# Mutations in a minibinder against an Alicyclobacillus acyl-CoA thioesterase

The target is an acyl-CoA thioesterase from Alicyclobacillus.

Target sequence: MDNYRFHHELRVRFSEVDGQGIVFNAHYLSYLDIAFAEYLRRELQLSSGMPRTVLAKSTLQFRQPAKFDDVLQIWVRTHRIGTSSMTVSFLITREDEVLFEAEHIYVYVNEDGQPQPVPELWRQTIEAYEQGR

Starting binder sequence: MIKLKIRENGRPMLVAESKKYNYYVEAVGPNKFMLTQLEKPEKQPKAAHVRFSNNLEKILKVLEEFIKETE

Here is the predicted structure of the unmutated complex.
Amino acid sequence: MDNYRFHHELRVRFSEVDGQGIVFNAHYLSYLDIAFAEYLRRELQLSSGMPRTVLAKSTLQFRQPAKFDDVLQIWVRTHRIGTSSMTVSFLITREDEVLFEAEHIYVYVNEDGQPQPVPELWRQTIEAYEQGR
Amino acid sequence: MIKLKIRENGRPMLVAESKKYNYYVEAVGPNKFMLTQLEKPEKQPKAAHVRFSNNLEKILKVLEEFIKETE
């Protein structure tokens, strides 16, 4: 977690662990979306609700499974901001153990789902934050 | 080989595989499609890649590229 300043914490509920894993990947993606929303809203105060971004691409690495009643820390940092895109890195840890890694490419969009430039306020705030400012 | 599976509730899912990966194409909302490339074995995958688009033809082209690149 050396490169991460922010994490969101949650507890794995029984309904999220269904033995055959049919919805397993969706649970991790949901955890990441929640953490990203909290990163923008709570930590950076750039959004008051659902962020106007869509997930375009995700790369996932599964190291160890999360289990019922685990307390997970979902670490979030922004790696890069393009014109309309944001590359956001995630770690999920249980205590000091890394269970899962991901990189999401989000695209900033208007109400019709069309790509729009990332707002200058977002760019400046996020870049300063990730540089320790 | 790409196979079409139709679930009991009428929702279609395209399924394909290569030596190392299973692939799934699903509709996940109005005019929104998801391609998943999941490293085998499905129960304990090491890695996955996911792509979203509102254009099914584009998703299918990406699927073909993924299969070709990982054969």

All structures and binding effects here are computed rather than measured, and they may be mistaken.

## The binder's fifth strand and its neighbours

The binder mutant R51M is level in the prediction with the reference, meaning the best design so far, which here is the starting one. Binder Arg51 lies in the fifth strand and rests against target Lys57, bringing two positive charges close together. Methionine keeps the contact and removes the like-charge pairing, which suggests that this repulsion costs little. The reference is retained.

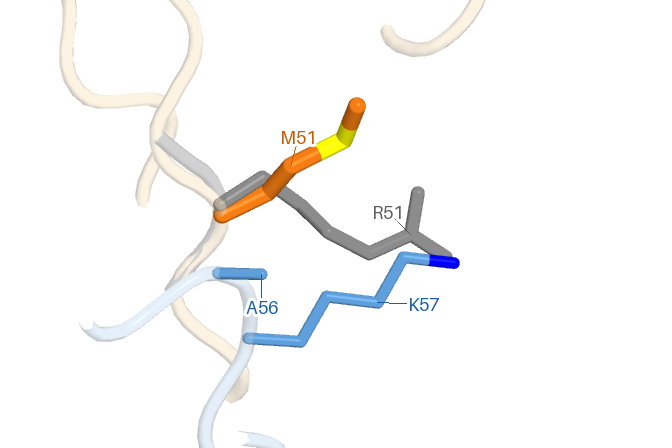
R51M beside target Ala56 and Lys57, with the old side chain gray, the new one orange and target residues blue, as in all close-ups. These views use one predicted model apiece and draw its polar contacts as dashes; the description keeps to bonds found in a majority of the models.

P45V is predicted to impair binding severely. Binder Pro45, in the loop leading into the fifth strand, lies against target Phe62, whereas the valine mutant cannot be placed reliably on the target. Since both residues are nonpolar, the ring shape of proline or its restraint on the loop may be what matters.

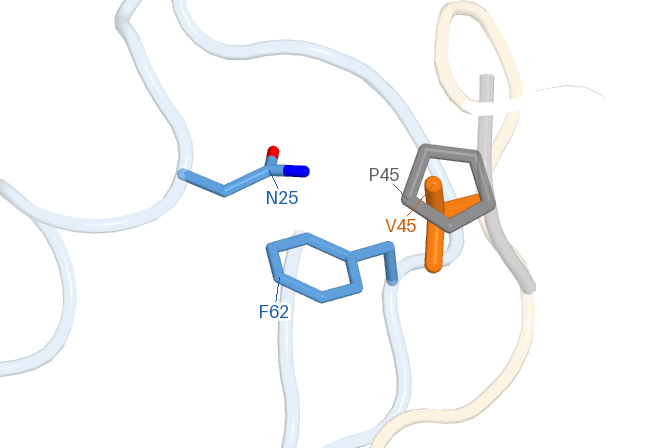
P45V with target Asn25 and Phe62.

F52K comes out far behind in the prediction. Phe52 of the binder's strand packs against target Leu55 and Ala56 and forms a backbone hydrogen bond with the latter. With lysine, the binding mode becomes uncertain. A flexible, charged side chain is probably a poor replacement for an aromatic ring on this nonpolar patch.

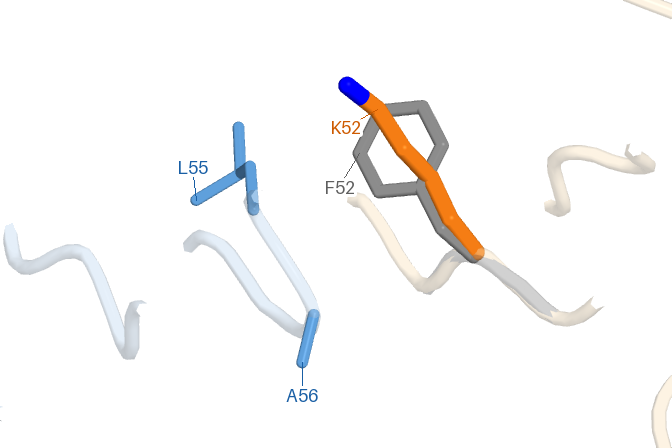
F52K laid onto the earlier design's pose, with target Leu55 and Ala56.

By the score, V50D is greatly inferior. Binder Val50 pairs with target Ser58 through a backbone hydrogen bond, and the aspartate mutant has no dependable pose. Aspartate is less suited to a strand than valine, and its charge would be costly to shield from water near target Leu60.

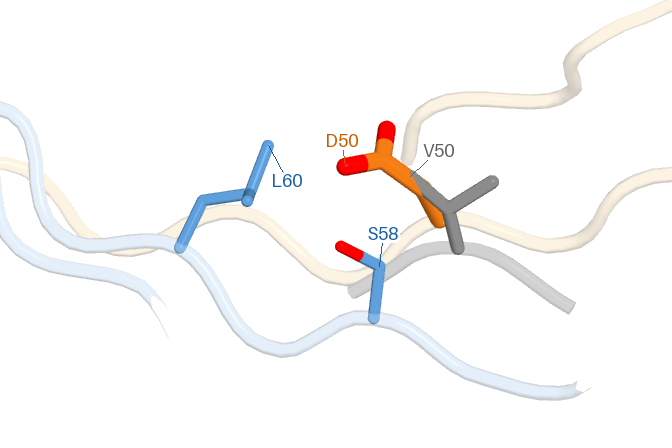
V50D with target Ser58 and Leu60.

V50A is predicted to impair binding. The backbone bond to target Ser58 survives, but the binder shifts: its Pro45 loses target Phe62, and its Ala48 loses target Leu60 and Phe62. In the new position, binder Val28 meets target Ala26, binder Lys32 forms a salt bridge with target Asp33, and binder Glu8 approaches the like-charged target Asp18. Valine's bulk may help to keep the strand seated.

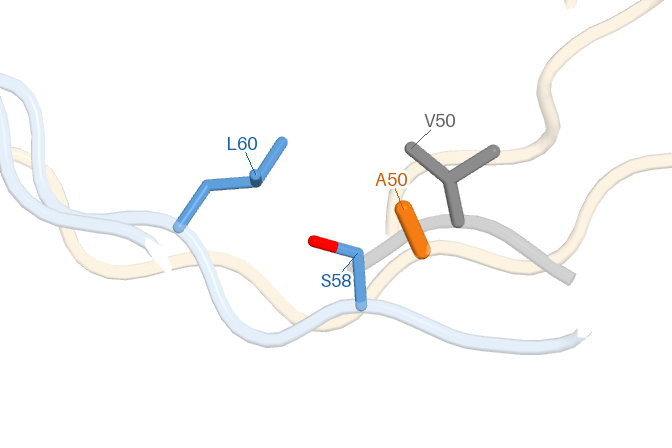
V50A with target Ser58 and Leu60.

A47V comes out behind in the prediction. Ala47, in the binder's fifth strand, only grazes target Leu60, Gln61 and Phe62, and valine leaves the placement of the binder in doubt. A branched side chain may be hard to accommodate here, although such light contacts do not establish a cause.

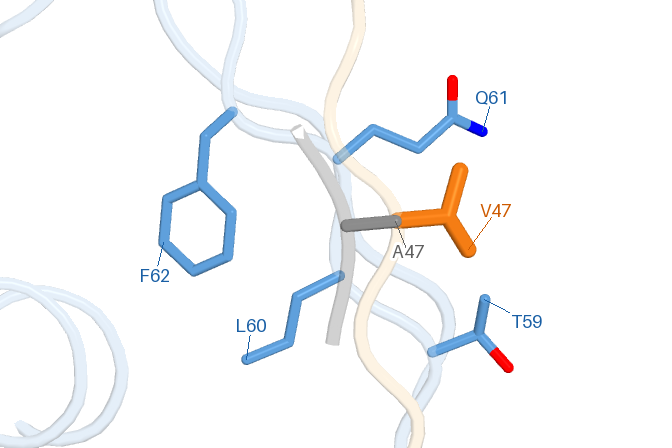
A47V with target Thr59, Leu60, Gln61 and Phe62.

The double mutant L38R/A47F is inferior by the score. Leu38, in the binder's fourth strand, makes only marginal contact with target Asn25, as binder Ala47 does with the target strand. No reliable complex emerges once they are replaced. Added bulk at position 47 would fit the A47V result, but the new arginine could equally be responsible.

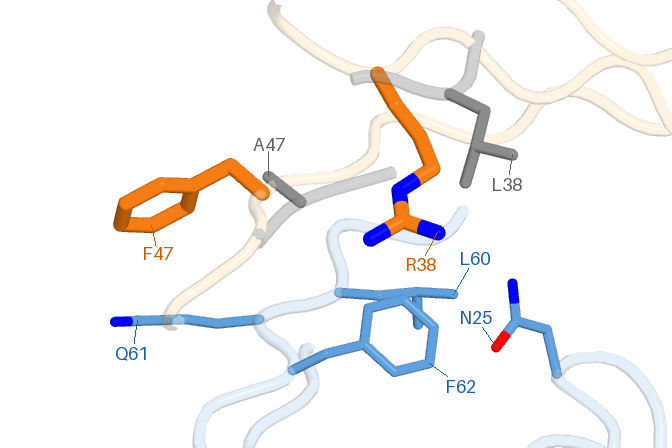
L38R/A47F with target Asn25, Leu60, Gln61 and Phe62.

For K46E/A48K, the prediction is that binding is greatly impaired. In the reference, binder loop residue Lys46 makes a backbone hydrogen bond with target Phe62. Binder Ala48 makes another with target Leu60 and nestles against both Leu60 and Phe62. The mutant has no trustworthy pose. A lysine crowded against these hydrophobic residues is a plausible cause, but its effect cannot be separated from the charge reversal at position 46.

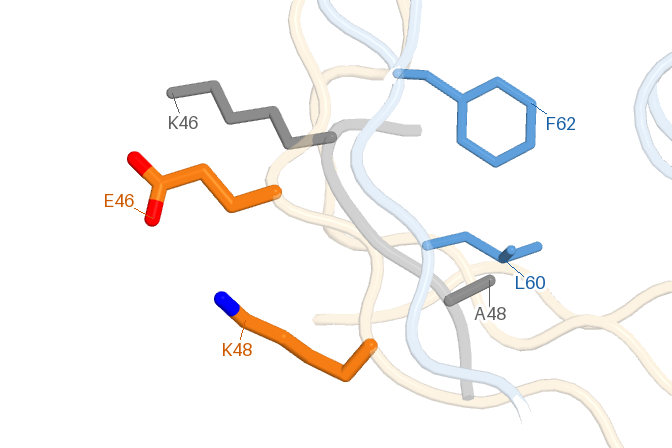
K46E/A48K with target Leu60 and Phe62.

K46Y is about equal to the reference by the score and is not carried forward. Tyrosine preserves the backbone bond to target Phe62 and adds packing against that residue, while binder Pro45 and Ala48 lose theirs. Binder Pro45 now meets target Gln61 and Arg63, and binder Gln44 also touches that arginine. The gains and losses appear to cancel.

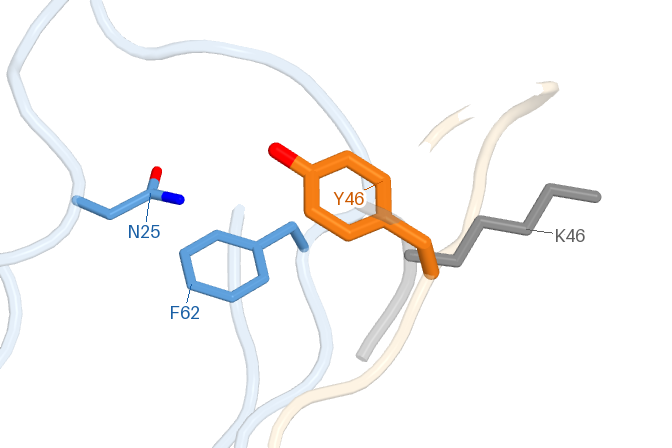
K46Y with target Asn25 and Phe62.

## The middle of the strand pairing

V50N is predicted to impair binding. Where binder Val50 holds a backbone bond to target Ser58, asparagine yields no well-defined complex. Because asparagine is neutral, charge alone seems not to explain the difficulty at this position; polarity and a weak preference for strands may also count.

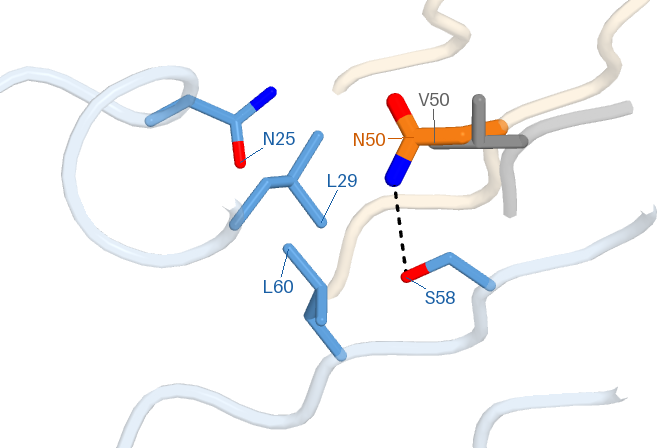
V50N with target Asn25, Leu29, Ser58 and Leu60.

V50L comes out ahead in the prediction and becomes the reference. Leucine retains the backbone bond to target Ser58 and, unlike valine, packs against target Leu29, Ser58 and Leu60. Its extra reach apparently fills a largely hydrophobic space between the target's strand and the helix bearing Leu29. This seems to outweigh the lost contact between binder Ala48 and target Phe62.

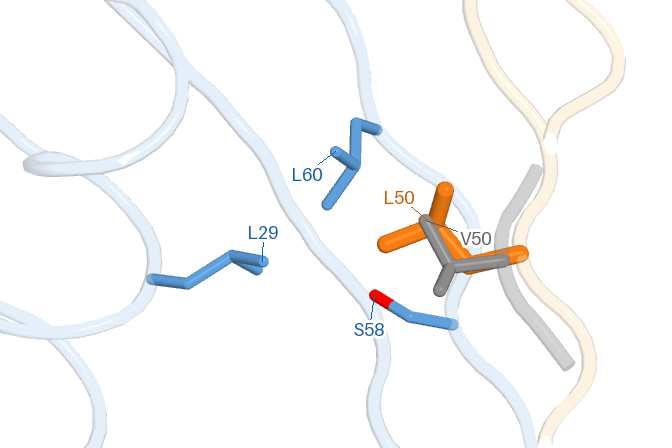
V50L with target Leu29, Ser58 and Leu60.

Added to V50L, H49Y/R51E is superior by the score, and both mutations enter the reference. Binder His49 only brushes target Ser58 and Thr59, whereas tyrosine lies against target Lys57, whose long aliphatic stem suits an aromatic ring. Binder Glu51 keeps the contact that arginine had with that lysine, without the like charge, although no salt bridge is seen. The unchanged outcome of R51M suggests that relief of repulsion is not the whole explanation, but neither new mutation is tested alone.

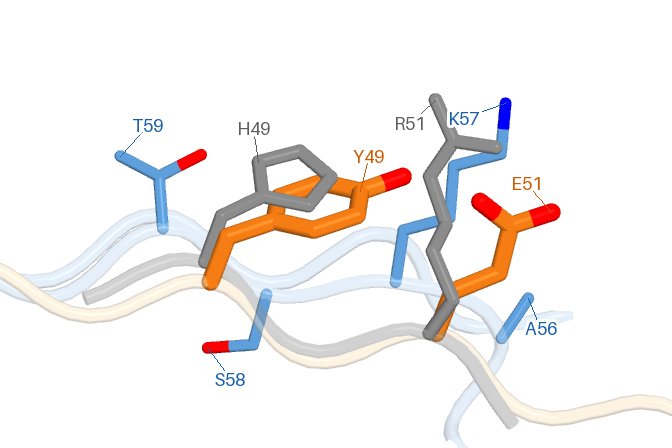
H49Y/R51E with target Ala56, Lys57, Ser58 and Thr59.

L50W is inferior by the score. Tryptophan keeps all the target contacts of binder Leu50 and also reaches target Asn25. Nearby, binder Pro45 gains contact with the same asparagine, and binder Ala48 exchanges target Leu60 for Phe62. The large ring may disturb the fit of its neighbours, so touching more of the target need not help.

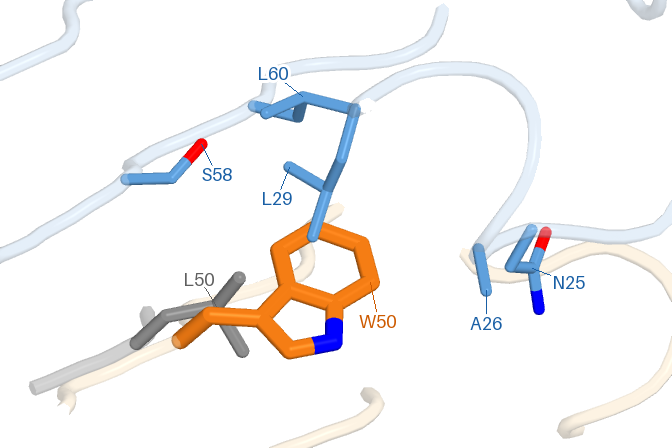
L50W with target Asn25, Ala26, Leu29, Ser58 and Leu60.

With L50A, the design falls far behind in the prediction. The backbone bond to target Ser58 remains, but the packing against target Leu29, Ser58 and Leu60 disappears. Strand pairing alone appears unable to make up for the space that a methyl group leaves empty.

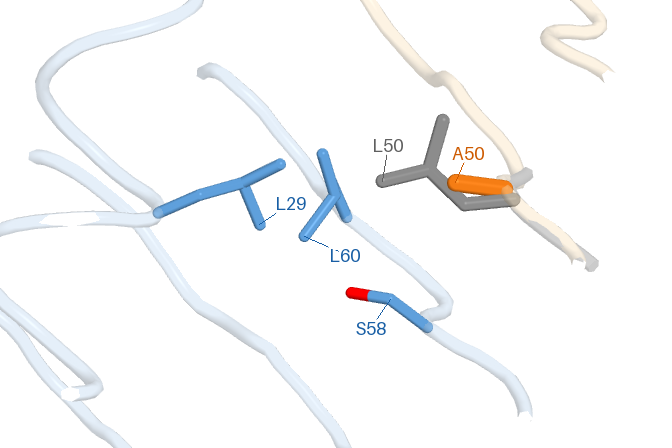
L50A with target Leu29, Ser58 and Leu60.

L50E is predicted to impair binding sharply. The packed leucine gives way to glutamate, and the binder no longer has a clear position on the target. Glutamate is long enough to reach the site, but would probably bury a carboxylate between target Leu29 and Leu60.

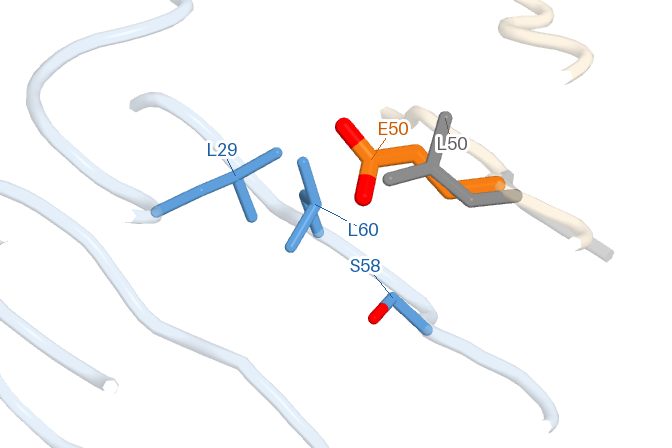
L50E with target Leu29, Ser58 and Leu60.

The score ranks L50D as much inferior, and the pose is again unresolved. Aspartate is branched like the leucine it replaces, but offers charged oxygens where the target's leucines met methyl groups. Together with V50D and L50E, this suggests that the site rejects negative charge at either side-chain length.

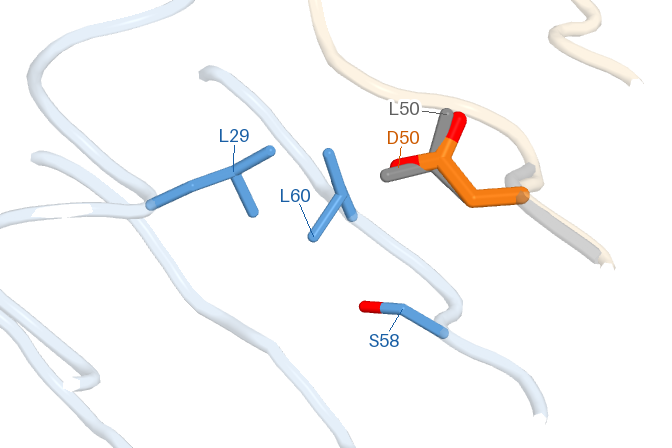
L50D laid onto the earlier design's pose, with target Leu29, Ser58 and Leu60.

P45E/L50M comes out far behind in the prediction. Binder Met50 still packs against target Leu29 and Leu60, and keeps the backbone bond to target Ser58 while losing the packing there. Binder Glu45 touches target Arg63 instead of the Phe62 that proline contacted. Binder Gln44 also meets target Pro65, and binder Lys46 gains packing on target Phe62 and a hydrogen bond involving the backbone with target Gln61. Given P45V, loss of the proline is a likely contributor, but methionine may share the cost.

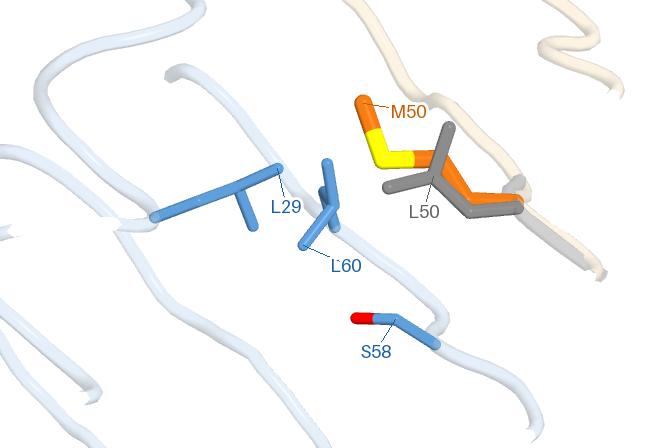
L50M with target Leu29, Ser58 and Leu60.

## The contacts around target Leu55 and Ser58

K32R is predicted to improve binding, and it joins V50L, H49Y and R51E in the reference. Lys32, in the binder's fourth strand, has no persistent contact with the target, whereas arginine forms a hydrogen bond to the backbone of target Leu55. Both are positively charged, so the gain probably reflects the reach and hydrogen-bonding geometry of the guanidinium group.

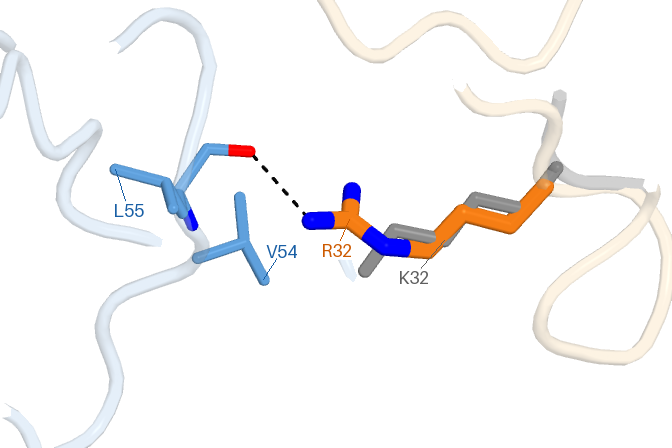
K32R with target Val54 and Leu55.

In this new background, L50A is inferior by the score, and leucine stays. Alanine again keeps only the backbone bond to target Ser58, giving up the packing against that residue and target Leu29 and Leu60. Binder Tyr49 also loses a contact that it makes with target Thr59 in the reference. The setback is smaller than before, perhaps because binder Arg32 offers an additional anchor, but the hydrophobic packing still appears to matter.

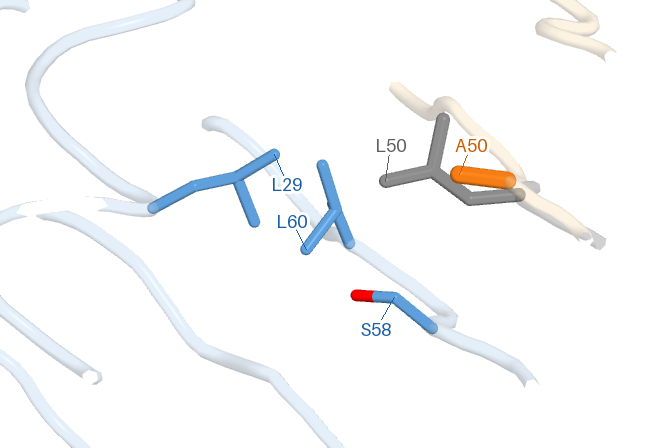
L50A with target Leu29, Ser58 and Leu60.

## The resulting interface

The best design carries K32R/H49Y/V50L/R51E. It is far superior to the starting design by the score, and its interface is predicted with confidence.

Final binder sequence: MIKLKIRENGRPMLVAESKKYNYYVEAVGPNRFMLTQLEKPEKQPKAAYLEFSNNLEKILKVLEEFIKETE

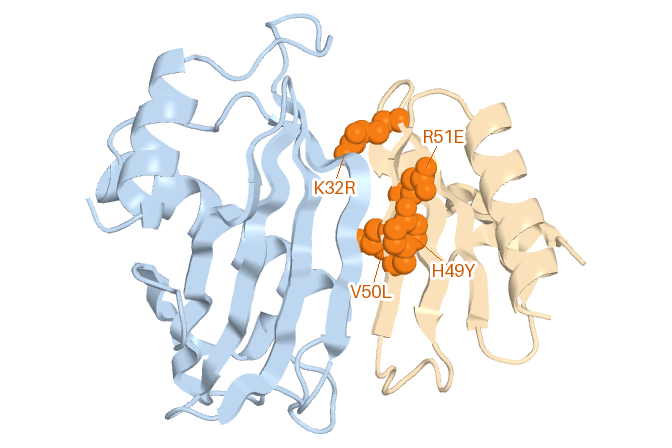
The whole final complex, with the target pale blue, the binder pale orange and the side chains that differ from the start as orange spheres.

The predictions favor a binder that pairs with the target strand running from Leu55 to Phe62. Binder positions 46, 48, 50 and 52 supply backbone hydrogen bonds to target Phe62, Leu60, Ser58 and Ala56, respectively. At position 50 they favor a medium-sized hydrophobic side chain, with leucine the best of those tried, to meet target Leu29 and Leu60. They also favor keeping binder Phe52 against target Leu55 and Ala56, and binder Pro45 against target Phe62.

Around this core, the predictions favor arginine at binder position 32 to reach the target Leu55 backbone, and the Tyr49/Glu51 pair beside target Lys57. Binder position 46 accepts lysine or tyrosine. Alanine remains the cautious choice at binder positions 47 and 48, although the evidence at 48 comes only from a double mutant. The changes to avoid, according to the predictions, are acidic or polar residues at position 50, a side chain there as small as alanine or as large as tryptophan, lysine at position 52, and replacement of Pro45.